# Editing an antibody against MiaE

The target is the bacterial tRNA 2-methylthio-N6-isopentenyl adenosine(37) hydroxylase MiaE.

Target sequence: MTIDTWEPQDFLAEFCERKALCLEWIERLEELSQTEPGRLWARHLPRVVDQIDFFRYLCQDEIDHYGEWRYHGFQPDEVLDFVDEDLNNLVPWVCRMIGMPKSK

Starting antibody Fv, numbered sequentially along each chain: VH: QVQLQQSGPELVKPGASVKMSCKASGYTFPFDYIGWVKQRTGQGLEWIGEILLYNGNTYYNEKFKDKATLTADKSSNTAYMQLSSLTSEDSAVYFCARGDLPPGNRMGYWGQGTTVTVSS VL: DIELTQSPASLSASVGETVTITCRASGNIGKYLAWYQQKQGKSPQLLVYKASNLEDGVPSRFSGSGSGTQYSLKINSLQPEDFGSYYCQHLYYWYPFTFGGGTKLEIK

Modelled complex:
Amino acid sequence: MTIDTWEPQDFLAEFCERKALCLEWIERLEELSQTEPGRLWARHLPRVVDQIDFFRYLCQDEIDHYGEWRYHGFQPDEVLDFVDEDLNNLVPWVCRMIGMPKSK
Amino acid sequence: QVQLQQSGPELVKPGASVKMSCKASGYTFPFDYIGWVKQRTGQGLEWIGEILLYNGNTYYNEKFKDKATLTADKSSNTAYMQLSSLTSEDSAVYFCARGDLPPGNRMGYWGQGTTVTVSS
Amino acid sequence: DIELTQSPASLSASVGETVTITCRASGNIGKYLAWYQQKQGKSPQLLVYKASNLEDGVPSRFSGSGSGTQYSLKINSLQPEDFGSYYCQHLYYWYPFTFGGGTKLEIK
Repeated sequence: MTIDTWEPQDFLAEFCERKALCLEWIERLEELSQTEPGRLWARHLPRVVDQIDFFRYLCQDEIDHYGEWRYHGFQPDEVLDFVDEDLNNLVPWVCRMIGMPKSK
Repeated sequence: QVQLQQSGPELVKPGASVKMSCKASGYTFPFDYIGWVKQRTGQGLEWIGEILLYNGNTYYNEKFKDKATLTADKSSNTAYMQLSSLTSEDSAVYFCARGDLPPGNRMGYWGQGTTVTVSS
Repeated sequence: DIELTQSPASLSASVGETVTITCRASGNIGKYLAWYQQKQGKSPQLLVYKASNLEDGVPSRFSGSGSGTQYSLKINSLQPEDFGSYYCQHLYYWYPFTFGGGTKLEIK
């Protein structure tokens, strides 16, 4: 099954970029959990990491099945929008809670 | 379409355990979680916890961590909740609910509820 | 833990009136707030997510608003089918994802 309603776009590159971003944040937060385990927010970091890892998983699934219909029924741009919306909200929230500047 | 079918009502004695199920079906992306909610007769909603289906990780409201145990079987797309050491305070309707994408933003799909009655 | 304070706890209004239900969070929840309607004996149903997004199939007379710690659900031109209980819930990544105490809406 192909994506019938899409204009040609390089979604593969977009998903690779977001996967890399997710992996970067997972590494930073896991490192922070190890170096500051007594902070009040530290008990919540595993759940935040799981959330980001799920977005990494979505990105990987789109990479692995690029151009194929998915049983979830979403088009690639819709999946990308989900990932971007949550990362754009999650990352600043995490930075405020832990006092870390947003990375570029 | 997503449907959550919960197991039938349970009548149990104090001190016993009960295990209920929540089977997901339909054309939707495998969810990152199934959440569980308690509602006593005439009362509000209490969040018990969640299980992430893709990796099996669980997160509990501290109030319920010694009461509820969440598990899942990915092959059957079914989540389970076991309640232990039942008392009359555990008599309630228990709902499972699953979020749409993106995960954690809402509980968009709810099961019909499982009624648990603990009687002496 | 984030506590949600819903007000009013109960409300009576006539068909055609406009009502507003509020939900105050004990901390900033970044608009990660959902509203649910529950009719007696039924499962909750999602009305609004992320404070202001209307779920598909929900009548446009429902609207949500708010930010930070203050949120509202507004129902314009009440209909007979709108009676029931309404709950807010926060979903701001920081579990437990607690619910407000609820608002019982009676149409009279």

All structures and binding outcomes here are computed predictions, not laboratory measurements.

## Step 1: CDR-H1 and CDR-H3

What does heavy-chain F31→Y + L101→P do to the starting design?

The predicted effect is positive, and this becomes the working design. Heavy-chain F31 has no stable contact, whereas tyrosine hydrogen-bonds to target D53 and packs against D53, F54 and Y57. Proline keeps leucine's contact with target F54 and may stiffen CDR-H3, where the backbone of neighboring P102 gains a hydrogen bond to target Y71. Either edit could be responsible.

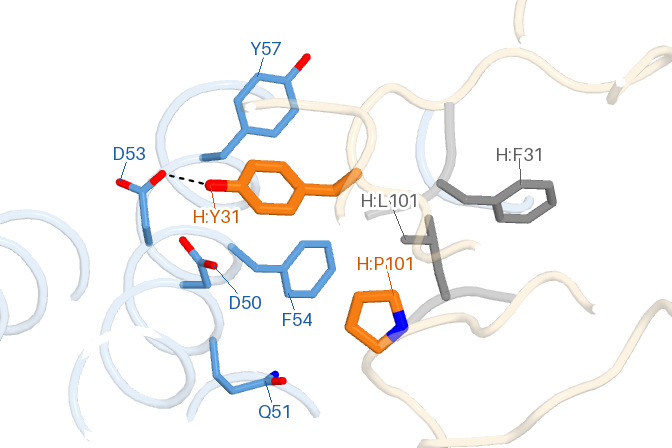
Heavy-chain F31→Y + L101→P by target D53, F54 and Y57, with old side chains gray, new ones orange and target residues blue. Here and below, any dashes link polar atoms that lie close in one sampled model; the discussion ignores those that don't recur across predictions.

## Step 2: CDR-H3 and CDR-L3

How does heavy-chain D100→E + light-chain Y92→F compare with the working design?

It scores about level and is not adopted. The longer acid at heavy-chain 100 only grazes the target loop at Y71 and H72. Light-chain F92 rests against target W93 as tyrosine does, which suggests that this contact needs no hydroxyl.

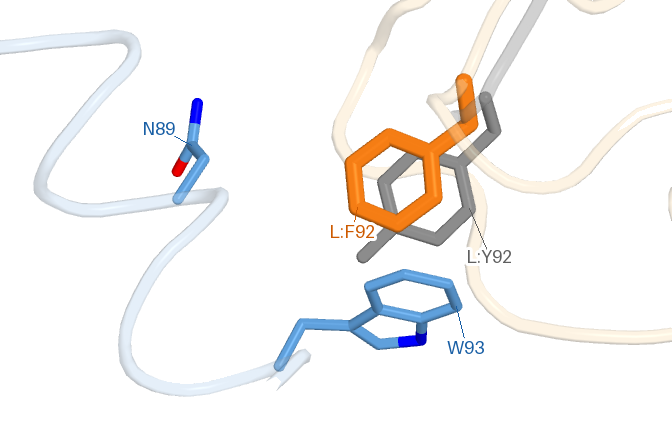
Light-chain Y92→F beside target N89 and W93.

## Step 3: CDR-H1 and CDR-H2

What follows from heavy-chain P30→A + Y59→I?

The predicted effect is strongly negative, so the working design stays. The model cannot place this variant reliably, leaving only the old contacts to reason from. Heavy-chain P30 touches target Y57. Heavy-chain Y59 lies against target P46 and R47 and hydrogen-bonds to D50 and the P46 backbone. Isoleucine's side chain cannot form those bonds, a plausible cost, though losing proline's rigidity may also matter.

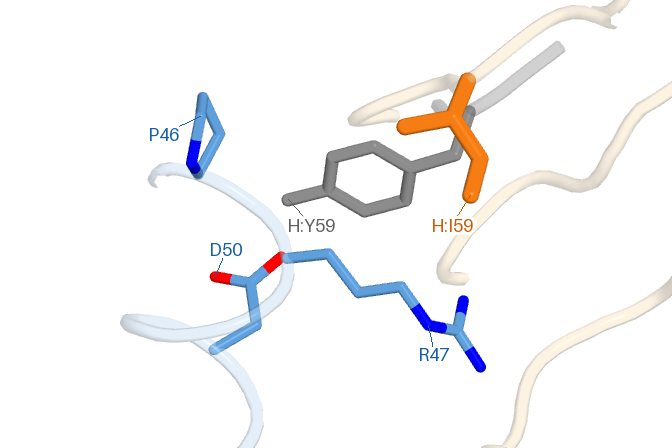
Heavy-chain Y59→I near target P46, R47 and D50.

## Step 4: CDR-L1 and CDR-L3

Where does light-chain Y32→N + Y92→W rank?

It scores below the working design and is dropped. Light-chain Y32 hydrogen-bonds to target D86 and N89, while the shorter asparagine makes no lasting contact. Tryptophan at 92 extends that position's packing from target W93 to N89 and L90. The added surface apparently fails to offset the lost polar contacts, though the larger ring could carry its own cost.

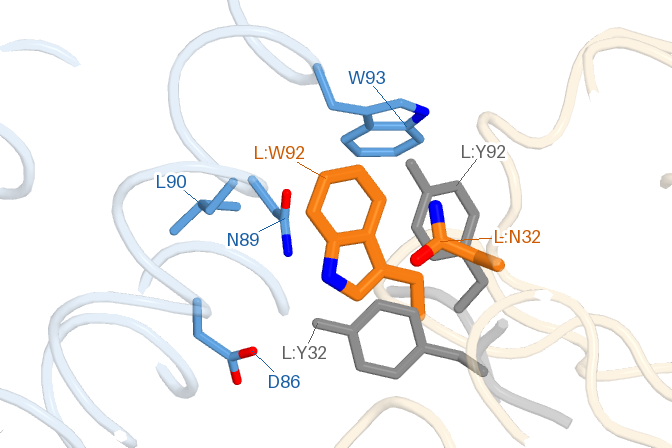
Light-chain Y32→N + Y92→W with target D86, N89, L90 and W93.

## Step 5: CDR-H2

What is the effect of heavy-chain L52→Y + Y54→W?

The predicted effect is negative, and neither edit is kept. Tyrosine at 52 meets target D50 as leucine does, and tryptophan at 54 adds target F54 to the existing Y57 contact. However, the antibody shifts, and CDR-H1 loses packing on target Y71 and H72 and its hydrogen bond to D53. Extra bulk in one loop seems to unseat its neighbor.

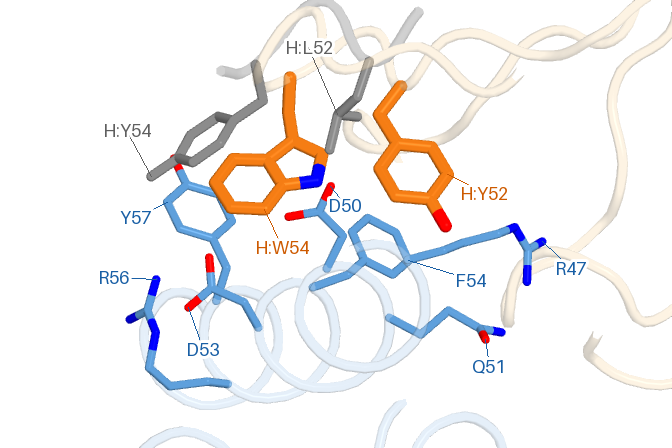
Heavy-chain L52→Y + Y54→W facing target D50, D53, F54 and Y57.

## Step 6: CDR-H1 and CDR-L3

How does heavy-chain F29→L + light-chain Y93→W fare?

This pair scores below the working design and is set aside. Heavy-chain F29 packs among target F54, Y57 and Y71, an aromatic cluster with which leucine keeps no stable contact. The new light-chain tryptophan reaches target V48 and V94 as well as L90 and W93. The pose moves, and heavy-chain Y31 loses its bond to target D53. The missing ring, the added bulk or both could be the cause.

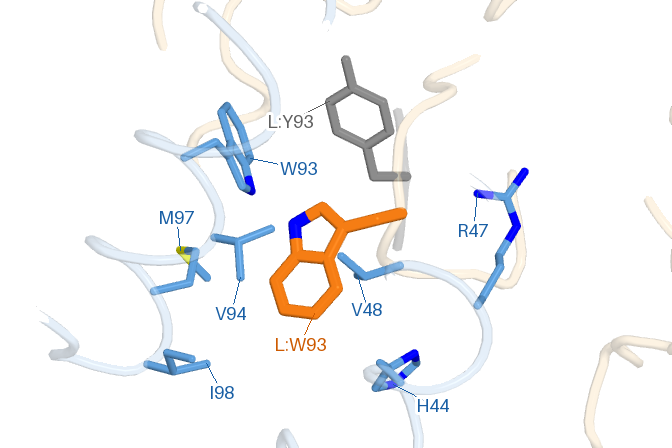
Light-chain Y93→W among target H44, R47, V48, W93 and V94.

## Step 7: CDR-H1 and CDR-L3

What happens with heavy-chain F29→Y + light-chain W94→S?

The variant scores far below the working design, which is retained. Tyrosine at heavy-chain 29 keeps target F54 and Y57 but trades Y71 for L58 and H72, and heavy-chain P102 loses its backbone bond to Y71. Light-chain W94 packs against target W41, H44 and W93 and hydrogen-bonds to H44; serine retains only the W93 contact. With both sites changed, this step cannot say which matters.

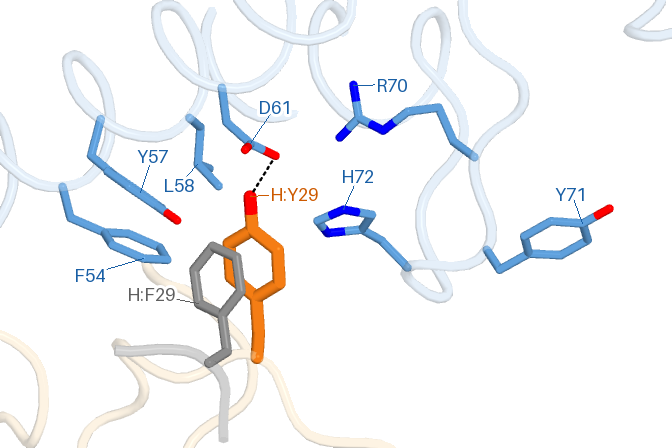
Heavy-chain F29→Y with target F54, Y57, L58, Y71 and H72.

## Step 8: CDR-H3 and CDR-L3

What comes of heavy-chain R98→I + light-chain Y95→D?

A large negative effect is predicted, and the pair is discarded. No dependable pose emerges. Light-chain Y95 ordinarily lies against target H44 and R47 and hydrogen-bonds to the R43 backbone. Aspartate might seem suited to this basic patch, but it lacks the ring's reach and surface. Heavy-chain R98 only brushes target H72, so any cost there is probably indirect.

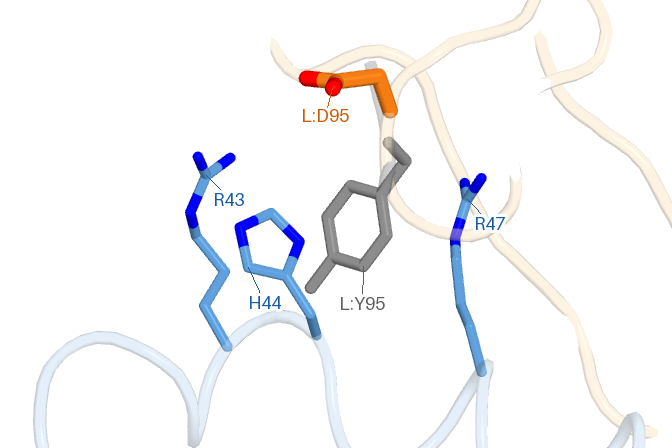
Light-chain Y95→D near target R43, H44 and R47.

## Step 9: CDR-L2 and CDR-L3

How does light-chain E55→A + W94→G change the prediction?

It scores above the working design and replaces it. Neither residue at light-chain 55 makes a stable target contact. Glycine at 94 gives up tryptophan's packing and hydrogen bond, merely skimming target H44 and W93. Yet its neighbors gain hydrogen bonds, light-chain Y92 to target R96 and light-chain Y93 to target D86.

Glycine's flexibility may let CDR-L3 settle better, although removing E55's charge could also help. The tryptophan is evidently dispensable here, so the drop in step 7 may reflect heavy-chain Y29 or serine specifically.

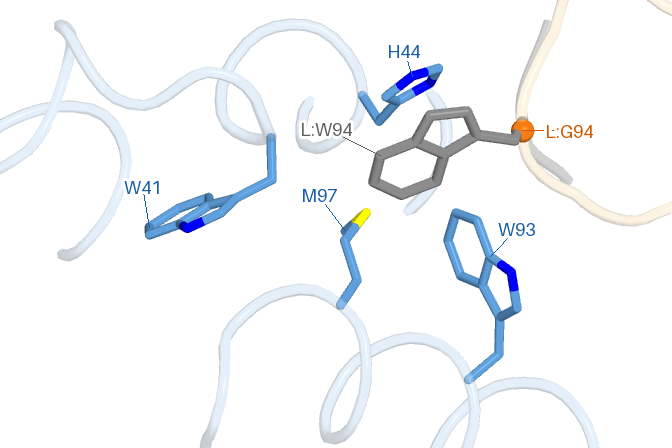
Light-chain W94→G beside target W41, H44, W93 and M97.

## Step 10: CDR-H2

What does heavy-chain N55→L + N57→R do?

The predicted effect is negative, so the step 9 design stays. Both asparagines hydrogen-bond to target D50. Arginine at 57 forms a salt bridge with that acid, but leucine at 55 has no polar group to offer and loses contact. D50 seems better served by the compact neutral donors than by this charge pairing.

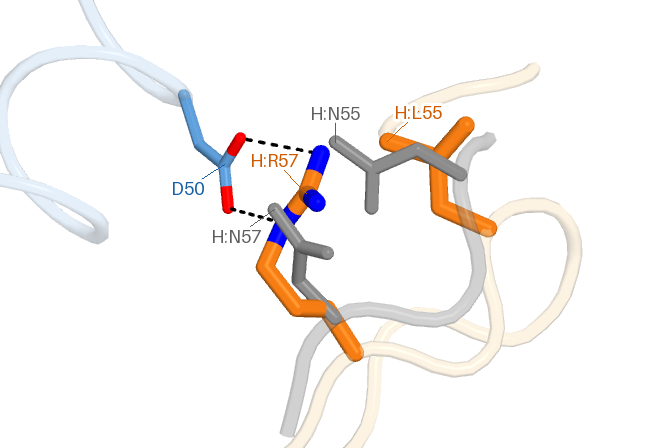
Heavy-chain N55→L + N57→R around target D50.

## Step 11: CDR-L1 and CDR-L3

Where does light-chain G30→N + Y92→F land?

The predicted effect is neutral, and the working design is unchanged. Asparagine at 30 just reaches target N89, where glycine has no stable contact. Phenylalanine at 92 keeps the packing on target W93 but loses the hydrogen bond to R96, which therefore appears to contribute little.

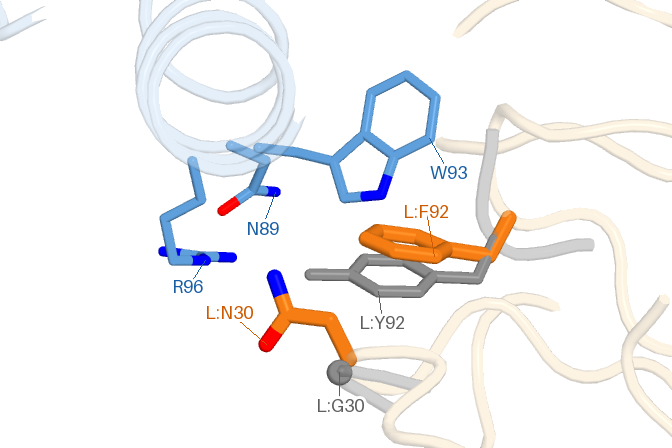
Light-chain G30→N + Y92→F with target N89, W93 and R96.

## Step 12: CDR-H1 and CDR-L3

What about heavy-chain T28→I + light-chain Y92→F?

It scores roughly even with the working design and is not carried forward. Neither threonine nor isoleucine at heavy-chain 28 engages the target steadily. Light-chain F92 again keeps target W93 while losing R96. Elsewhere, CDR-H3 gains some packing and CDR-H1 loses contacts with target Y57 and H72, with no evident net change.

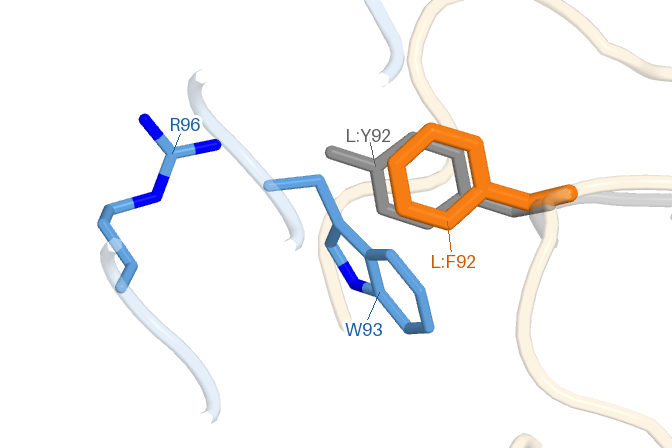
Light-chain Y92→F next to target W93 and R96.

## Step 13: CDR-H1 and CDR-L3

What results from heavy-chain Y31→F + light-chain Y92→F?

The prediction hardly moves, and both tyrosines stay. Heavy-chain F31 loses the hydrogen bond to target D53 but still packs against D53, F54 and Y57. Light-chain F92 likewise keeps target W93 without the bond to R96. The rings seem to matter more than the hydroxyls. This hints that heavy-chain L101→P drove the gain in step 1, though it is never tested alone.

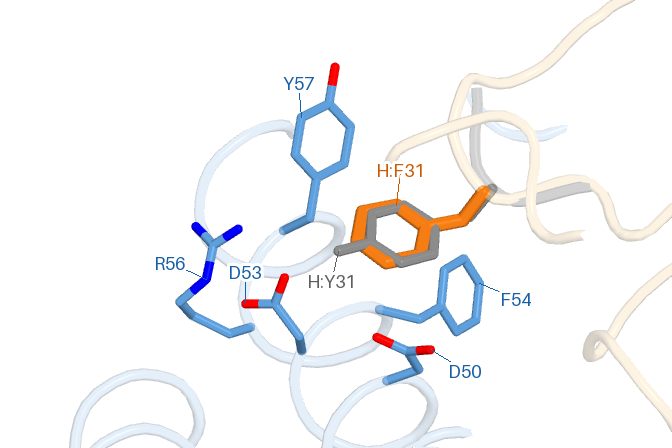
Heavy-chain Y31→F against target D53, F54 and Y57.

## Step 14: CDR-L3

How does light-chain Y92→N + Y93→G perform?

It scores below the working design and is not kept. Asparagine at 92 loses the bond to target R96 and scarcely meets W93. Glycine at 93 gives up a hydrogen bond to target D86 and packing along D86, N89, L90 and W93, leaving only glancing contacts. Removing both rings probably leaves this partly hydrophobic helix face poorly covered.

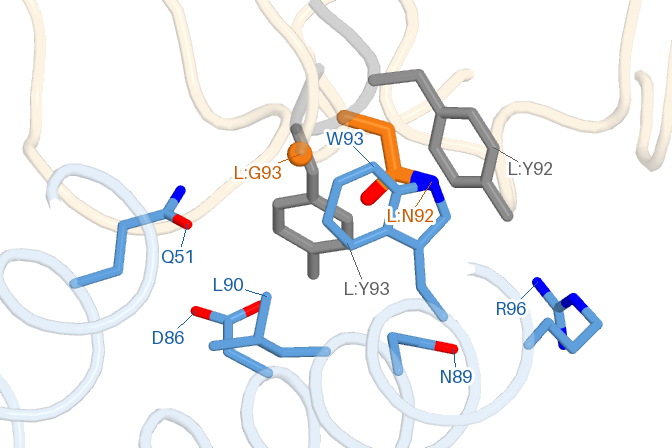
Light-chain Y92→N + Y93→G opposite target D86, N89, L90, W93 and R96.

## Step 15: CDR-H1 and CDR-H2

What is predicted for heavy-chain F29→L + Y59→M?

The effect is strongly negative, and the working design stands. The variant's placement is too uncertain to read. Leucine replaces a ring that packs against target F54, Y57, L58 and Y71. Methionine cannot reproduce heavy-chain Y59's hydrogen bonds to target D50 and the backbone of P46 and R47. Both positions also change in earlier declines, which suggests they matter without isolating either.

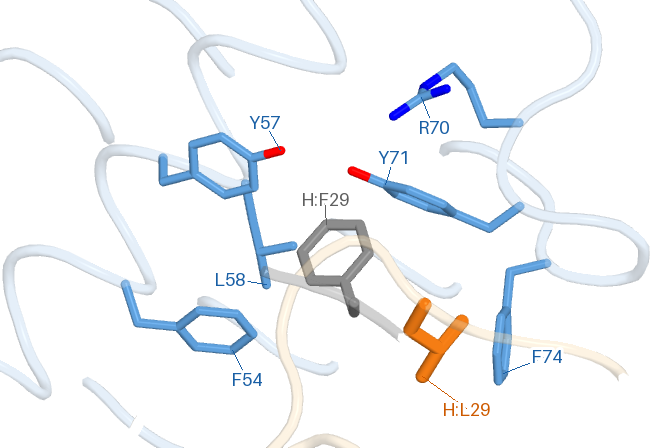
Heavy-chain F29→L near target F54, Y57, L58 and Y71.

## Step 16: CDR-H2 and CDR-H3

How does heavy-chain N55→T + R98→A compare?

It falls far below the working design in score and is dropped. The shorter threonine loses asparagine's hydrogen bond and only grazes target D50. Alanine gives up just a faint contact with target H72, yet heavy-chain F29 and Y31 also lose packing. Arginine at the base of CDR-H3 often supports loop shape, so a structural role could explain both this result and step 8.

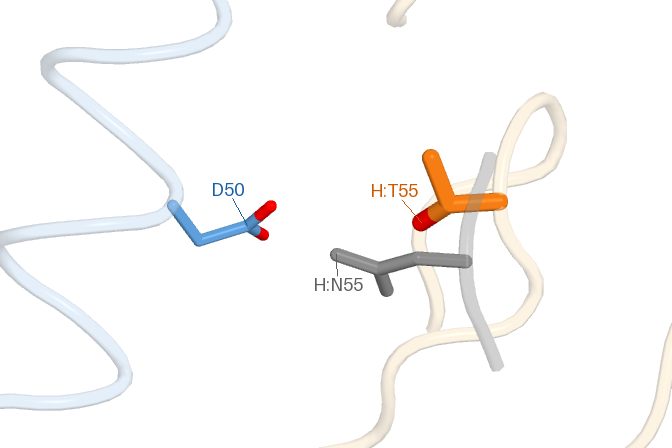
Heavy-chain N55→T beside target D50.

## Step 17: CDR-H1 and CDR-H2

What does heavy-chain Y33→T + N57→T bring?

The predicted effect is large and negative, so neither edit survives. No trustworthy complex is modelled. In the working design, heavy-chain Y33 packs against target R47, while heavy-chain N57 touches and hydrogen-bonds to target D50. Short, branched threonines may reach neither partner, weakening contacts on adjacent turns of one helix.

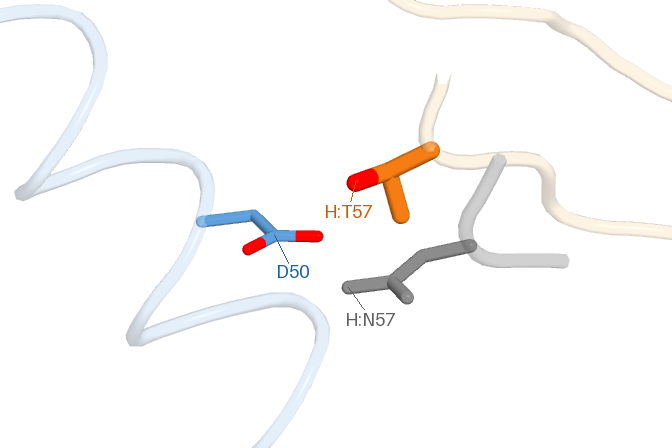
Heavy-chain N57→T near target D50.

## Step 18: CDR-L3

What is the outcome of light-chain Y93→F + Y95→N?

The pair scores far below the working design and is discarded. The model finds no convincing arrangement with the target. Phenylalanine at 93 keeps a ring but cannot hydrogen-bond to target D86. Asparagine at 95 removes the ring lying against target H44 and R47 and may not reach the R43 backbone. As in step 8, losing light-chain Y95 is a plausible cause, but it is not isolated.

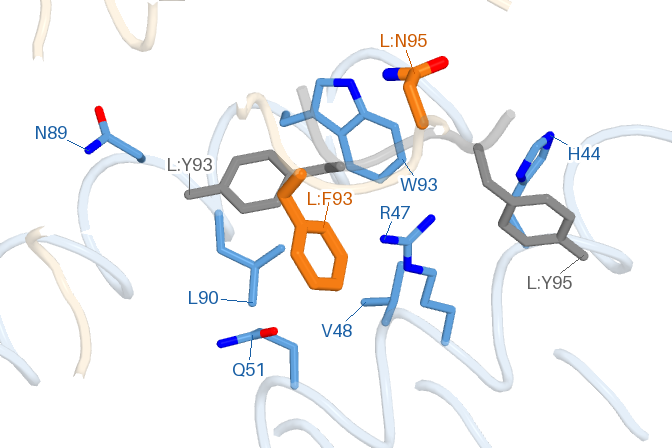
Light-chain Y93→F + Y95→N with target H44, R47, N89, L90 and W93.

## What the predictions favor

The best design comes from step 9 and carries heavy-chain F31→Y + L101→P and light-chain E55→A + W94→G. It scores above the start, and its predicted interface is moderately confident.

Final sequence: VH: QVQLQQSGPELVKPGASVKMSCKASGYTFPYDYIGWVKQRTGQGLEWIGEILLYNGNTYYNEKFKDKATLTADKSSNTAYMQLSSLTSEDSAVYFCARGDPPPGNRMGYWGQGTTVTVSS VL: DIELTQSPASLSASVGETVTITCRASGNIGKYLAWYQQKQGKSPQLLVYKASNLADGVPSRFSGSGSGTQYSLKINSLQPEDFGSYYCQHLYYGYPFTFGGGTKLEIK

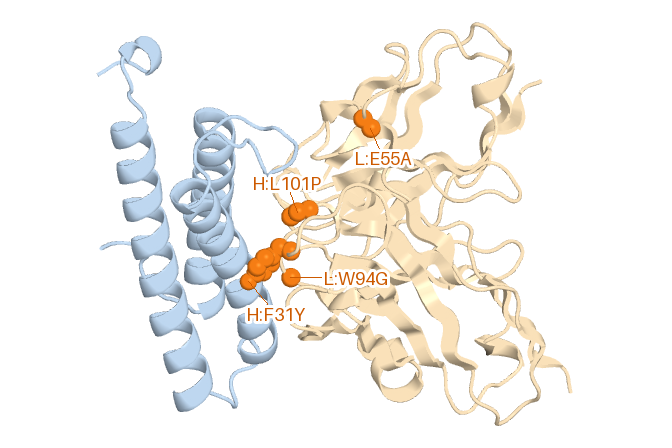
The final complex, with the target pale blue, the antibody pale orange and side chains that differ from the start as orange spheres.

Because the edits come in pairs, preferences at single positions are inferences. Around target R47 and D50, the predictions favor hydrogen-bond donors at heavy-chain N55, N57 and Y59. They also favor keeping the rings of heavy-chain Y33 and light-chain Y95 against target R47, which forms a salt bridge with the unedited heavy-chain E50.

The target's aromatic patch of F54, Y57 and Y71 is best matched by heavy-chain F29, either tyrosine or phenylalanine at 31, and prolines at 101 and 102. Along the target helix from D86 to W93, the predictions favor light-chain Y32 and Y93, with tyrosine or phenylalanine at 92 and room for glycine at 94.

They disfavor shortening the donors around target D50, stripping the rings from light-chain 32, 93 or 95, enlarging heavy-chain 52 and 54 together, and replacing heavy-chain R98, however little it touches the target.